Mutations in a minibinder against bacterial ferredoxin

Target, bacterial ferredoxin: MAHIITAACIGTKDRSCVDACPVDCIHPYPEGDGQAAYDQAEQLYIDPDTCIDCGACVPVCPVSAIYPDDDLPADMEQFREINAAYYRNR

Starting binder: GLHRRREEAIERLVARVRRELDELTARFFERKMRAFVAVEEAMSSRGARERLARAHEETLLRRVRRRHGERAVRALRRRIEEAVRVLAQ

Folding the sequences together gives this model.
């Protein structure tokens, strides 16, 4: 199981979640992936294969964009694939 | 106490990484190690804490490998594992 970053992140990409993640499964951010990758990404993405489902990222997101898989609103289902696809295609 | 031991382990490893690799990697280590402590303190299951510790070790090593290569990984692996063990006490 993993957490999922959703539409509220689009255009914000605050990065507080990156700092809170002990396993560095949230990308892109400038210090890890380069400024170009960060600037090009529409949102930040959680790698479902690395995420340990700890939830630390949820309270630090200023726009409340992050949900656990089992509490993802039905109208946000596409974000499961959106997050996962980022890591398959990079 | 445990808080002081954890702080010392973070400071020691971060200083070594800053000296031997670079400032960006040292800042990465400091942020992730502090996040590890915060999450580890919130966990009650020993199995979950053990999985976190192993995942955290892999995270630190992966950053070193990506930026500095396998020689740096071999040089730091034991130091990283030791520090995580102290943090996970």

Every structure here is computed, and every effect comes from comparing predicted interfaces rather than from measurement.

1. What does F28K do to the starting binder? Prediction: Much lower predicted affinity. F28, in the binder's second helix, rests against target D24. Lysine might seem a natural partner for that aspartate, but the candidate has no reliable binding pose, suggesting that the ring's broad surface matters more than an opposite charge.

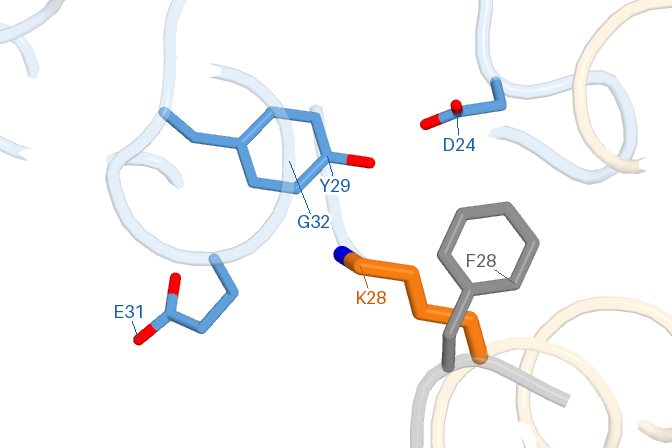
F28K overlaid on the earlier pose near target D24 and Y29, with the old side chain gray, the new one orange and target residues blue. These views use one predicted model apiece and draw its polar contacts as dashes; only those that persist from model to model count as bonds in the text.

2. How does V39K+H56N+R62L compare with the start? Prediction: It is predicted to destabilize the complex greatly. Binder V39, in helix 2, lies against target P22 and C54. In binder helix 3, H56 hydrogen-bonds to the backbone of target P22, and R62 grazes target V23 and T50. Burying a charge or losing that bond could be costly, but the new pose is uncertain and the mutations cannot be separated.

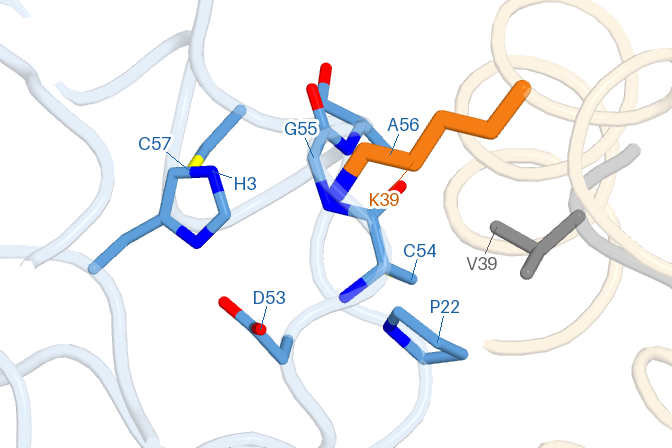
V39K overlaid on the earlier pose near target P22 and C54.

3. What follows from R31H? Prediction: Predicted affinity is higher, and this becomes the best design so far. The arginine, in binder helix 2, only brushes target D19 and E31, and the histidine brushes D19 alone. Such faint contacts do not explain the gain.

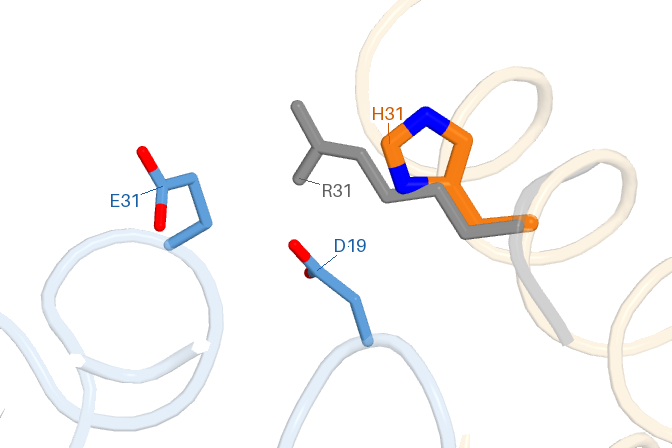
R31H beside target D19 and E31.

4. With H31 in the binder, what does R63W do? Prediction: It is predicted to stabilize the complex and is carried forward. In the best design so far, this helix 3 arginine forms a salt bridge with target D24 and a hydrogen bond with target Y29. Tryptophan instead lies against target G32, and binder K32 also loses its salt bridge to D24. Glycine leaves its backbone accessible, so covering it with a flat ring may outweigh the lost polar contacts.

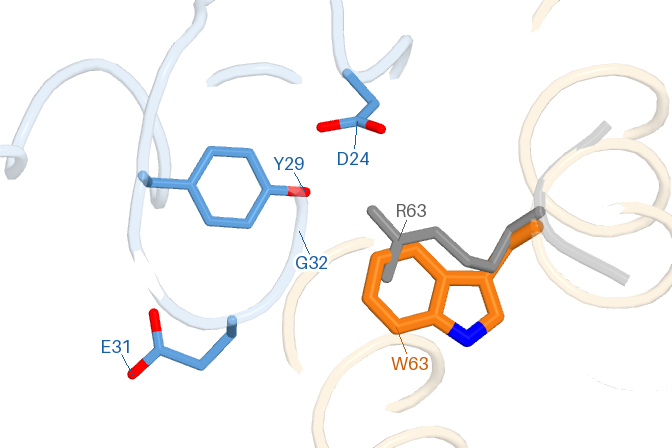
R63W with target D24, Y29, E31 and G32.

5. How does T59V fare against the best design so far? Prediction: Predicted affinity is far lower. Both side chains fit against target V23 and D24 from binder helix 3, but only threonine has a hydroxyl to bond with the V23 backbone. That bond appears important, since the return of the salt bridge between binder K32 and target D24 does not compensate.

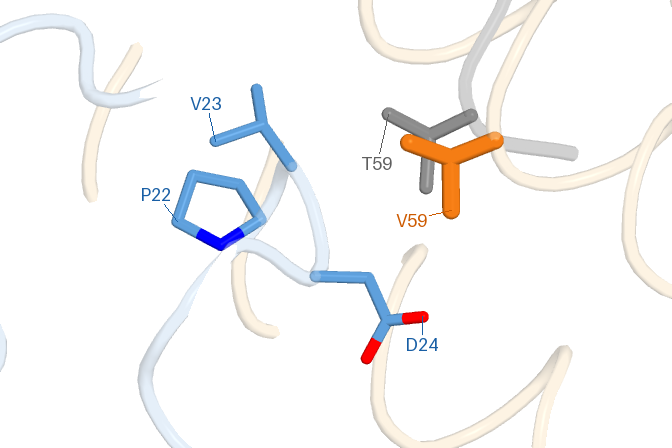
T59V with target P22, V23 and D24.

6. What is the effect of F36D? Prediction: The complex is predicted to be strongly destabilized. F36, in binder helix 2, makes only glancing contact with target P22, yet the aspartate candidate cannot be placed reliably. The ring may support the binder's own fold, though the contacts leave the cause open.

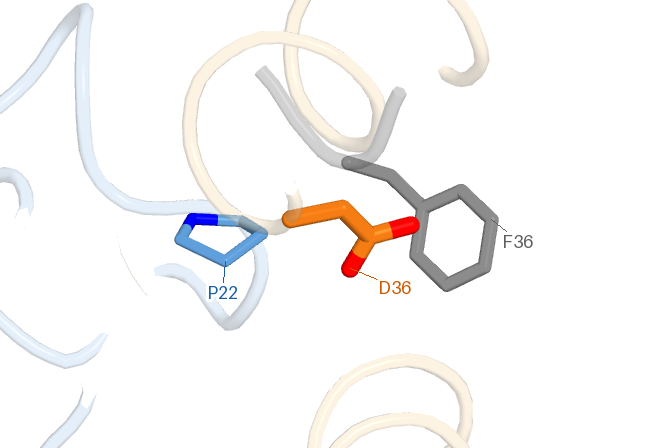
F36D overlaid on the earlier pose beside target P22.

7. What happens with L24V+F36R+R62F? Prediction: Predicted affinity drops sharply. Binder L24, in helix 2, leans on target E31, while binder F36 and R62 sit at the fringe of the interface. No dependable pose shows what replaces these contacts, and this candidate alone cannot tell which mutation is responsible.

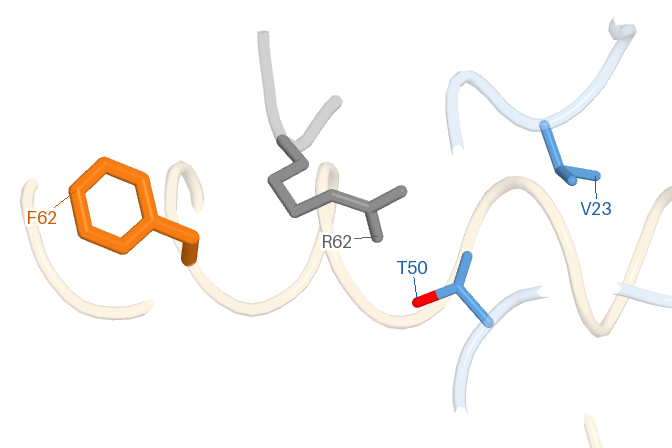
R62F overlaid on the earlier pose near target V23 and T50.

8. How does the complex respond to H56G? Prediction: A large destabilization is predicted, with no clear binding arrangement. Glycine removes the side chain at a position that hydrogen-bonds to the backbone of target P22. Its flexibility may also loosen binder helix 3.

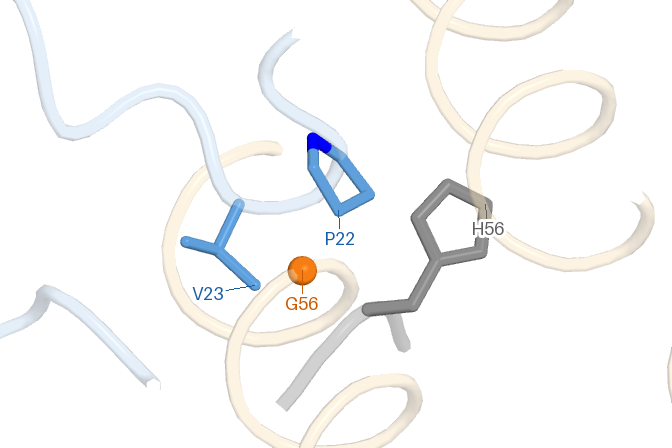
H56G overlaid on the earlier pose near target P22 and V23.

9. What does T59I do? Prediction: Predicted affinity is lower. Isoleucine keeps the contact with target V23 and D24 but, like valine, loses the backbone hydrogen bond. Binder A55 now settles against target V23, which may be why the loss is milder than with valine. Both candidates point to the value of threonine's hydroxyl.

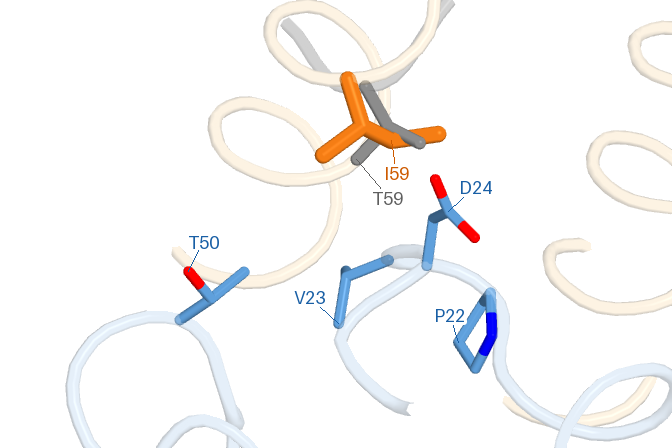
T59I with target P22, V23, D24 and T50.

10. What comes of W63I? Prediction: Far lower predicted affinity, so W63 stays in the binder. Tryptophan covers target G32, whereas the isoleucine candidate has no trustworthy pose. A short, branched side chain probably lacks the reach and flat face to do the same job.

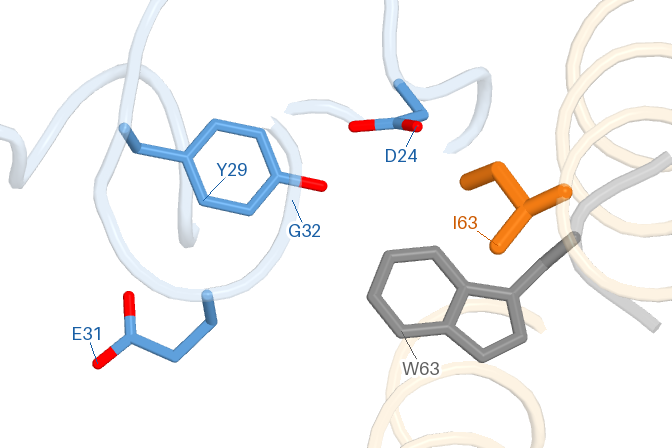
W63I overlaid on the earlier pose near target Y29, E31 and G32.

11. How does V39M+M43I+A55M fare? Prediction: Together they are predicted to destabilize the complex severely. Binder V39 meets target P22 and C54, binder loop residue M43 skims target I52 and C54, and A55 in binder helix 3 skims target V23 and I52. The longer methionines may crowd this patch, but the new contacts are unresolved and no mutation is isolated.

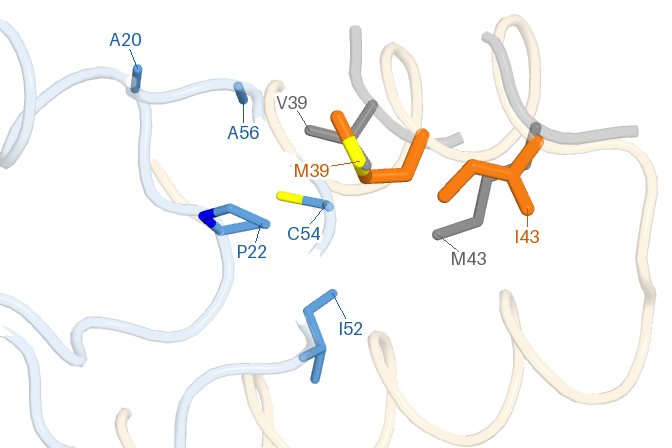
V39M+M43I overlaid on the earlier pose near target P22, I52 and C54.

12. What does F36R do on its own? Prediction: Predicted affinity is much lower, so this mutation could be enough to account for candidate 7. The light contact with target P22 gives way to an uncertain pose. Since both charges fare badly here, losing the hydrophobic ring is a likelier cause than the sign of the charge.

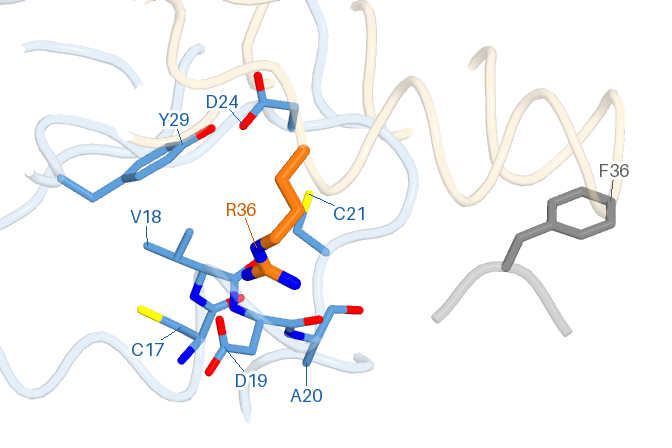
F36R overlaid on the earlier pose near target D19, A20, C21 and D24.

13. What is the result of A35S+A55K+R67G? Prediction: The modelled complex is much less stable, and its geometry is unclear. A35, in binder helix 2, nestles against target A20 and P22. Binder A55 lightly touches target V23 and I52, as R67 in binder helix 3 does target E31. Polar groups may suit the two alanine sites poorly, and glycine may weaken the helix, but these effects cannot be told apart.

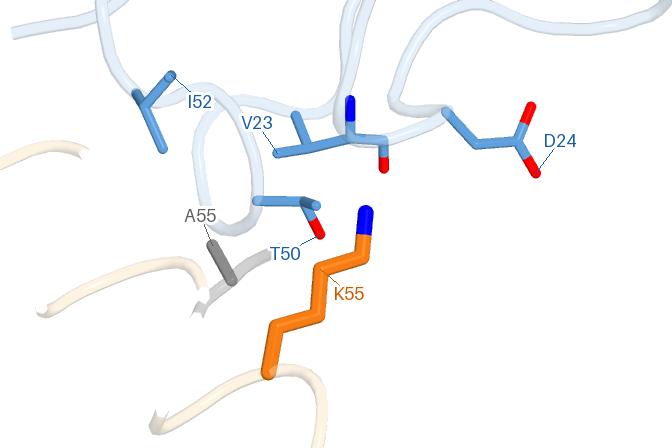
A55K overlaid on the earlier pose near target V23 and I52.

14. How does H31R+A38V+R79H compare? Prediction: Predicted affinity is higher, and all three mutations are carried forward. Where histidine only grazed target D19, the restored arginine lies against it and forms a salt bridge. Binder positions 38 (helix 2) and 79 (helix 4) have no consistent target contact before or after. The bridge may contribute, but arginine lacked it in the starting binder and ranked below histidine there, so any benefit seems to depend on the surrounding sequence.

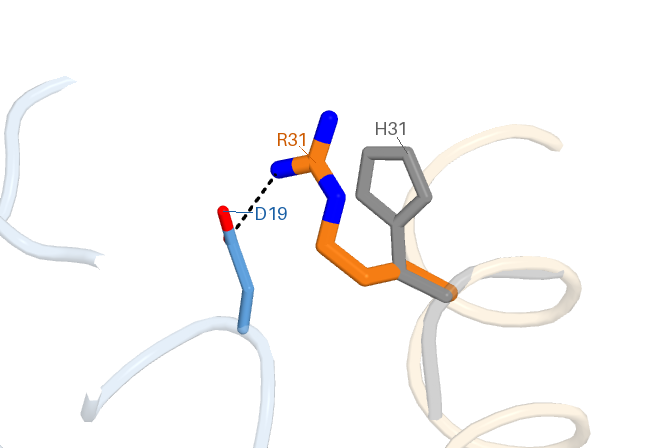
H31R beside target D19.

15. On this new background, what does A55Y do? Prediction: It is predicted to destabilize the complex heavily. Alanine sits just within reach of target V23 and I52, and tyrosine yields no convincing pose. The gap is probably too narrow for a ring, consistent with the combinations that put methionine or lysine here.

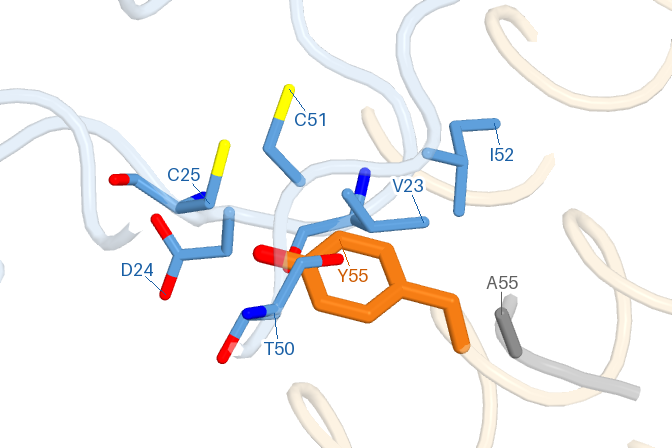
A55Y overlaid on the earlier pose near target V23, T50 and I52.

16. What about A35V? Prediction: Predicted affinity falls steeply. Alanine fits against target A20 and P22, while the valine candidate cannot be positioned with confidence. Valine is also nonpolar, so its added bulk or its weaker preference for helices is the likely difficulty.

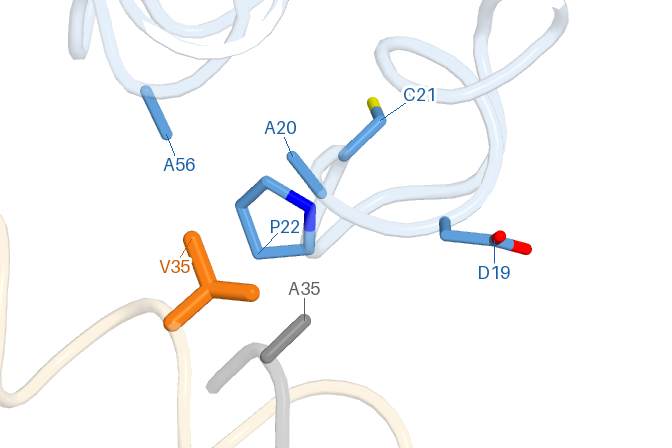
A35V with target A20, C21 and P22.

17. What effect does F28N have? Prediction: Much lower predicted affinity. The ring that rested on target D24 is gone, and no reliable pose remains. Neither asparagine nor lysine replaces phenylalanine, which suggests that this site needs packing surface even though it faces an acidic residue.

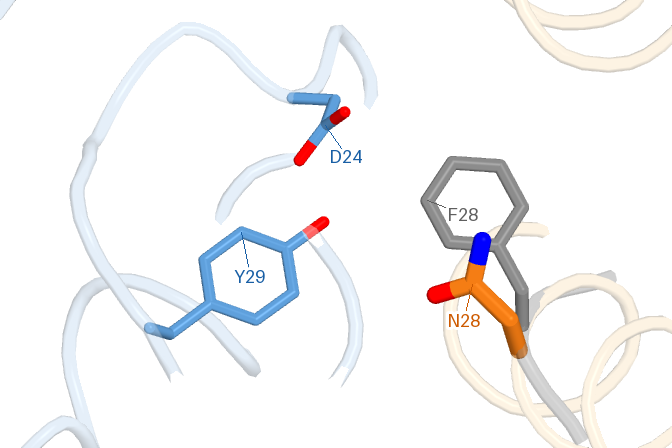
F28N overlaid on the earlier pose near target D24 and Y29.

18. How does R67W fare? Prediction: Predicted affinity is essentially unchanged, and the mutation is not kept. In the best design so far, R67 hydrogen-bonds to the backbone of target E31 and G32, whereas tryptophan merely brushes G32. These bonds may add little, perhaps because water competes for them.

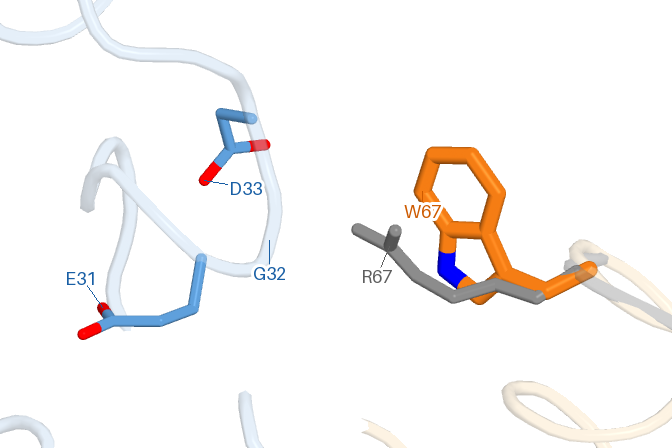
R67W with target E31, G32 and D33.

The best design overall is candidate 14, with far higher predicted affinity than the start. Because position 31 returns to arginine, its net mutations are A38V+R63W+R79H.

Final binder: GLHRRREEAIERLVARVRRELDELTARFFERKMRAFVVVEEAMSSRGARERLARAHEETLLRWVRRRHGERAVRALRRHIEEAVRVLAQ

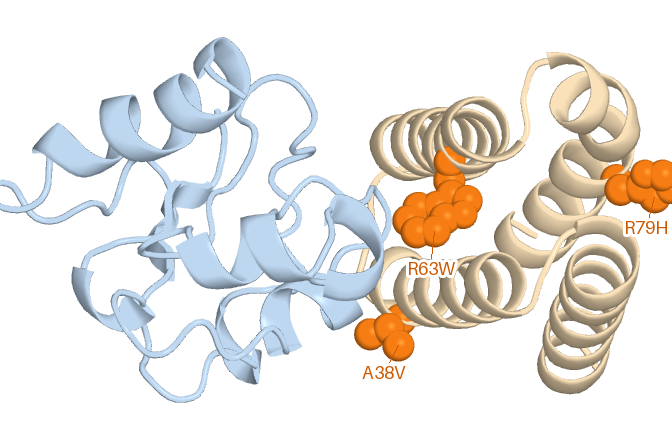
The final complex, with the target pale blue, the binder pale orange and the side chains of A38V+R63W+R79H as orange spheres.

The predictions favor a binder whose second and third helices fit closely around the target loop from C21 to D24. Polar side chains bond to the target's backbone: binder K32 to V18 and C21, binder H56 to P22, and binder T59 to V23. Nonpolar side chains surround them, with aromatic F28 on target D24, small A35 on target A20 and P22, V39 on target P22 and C54, and L52 on target P22 and I52. Farther out, binder L24 meets target E31, a broad ring at binder position 63 suits target G32, and binder R31 can pair with target D19. Binder position 67 accepts either arginine or tryptophan.

The predictions disfavor enlarging binder A35 or A55, replacing binder F28 or F36 with polar or charged residues, shrinking binder W63 to isoleucine, and giving up the hydrogen bonds of binder H56 and T59. Although the site is acidic, they favor close fit and bonds to the target's backbone over salt bridges to its D24.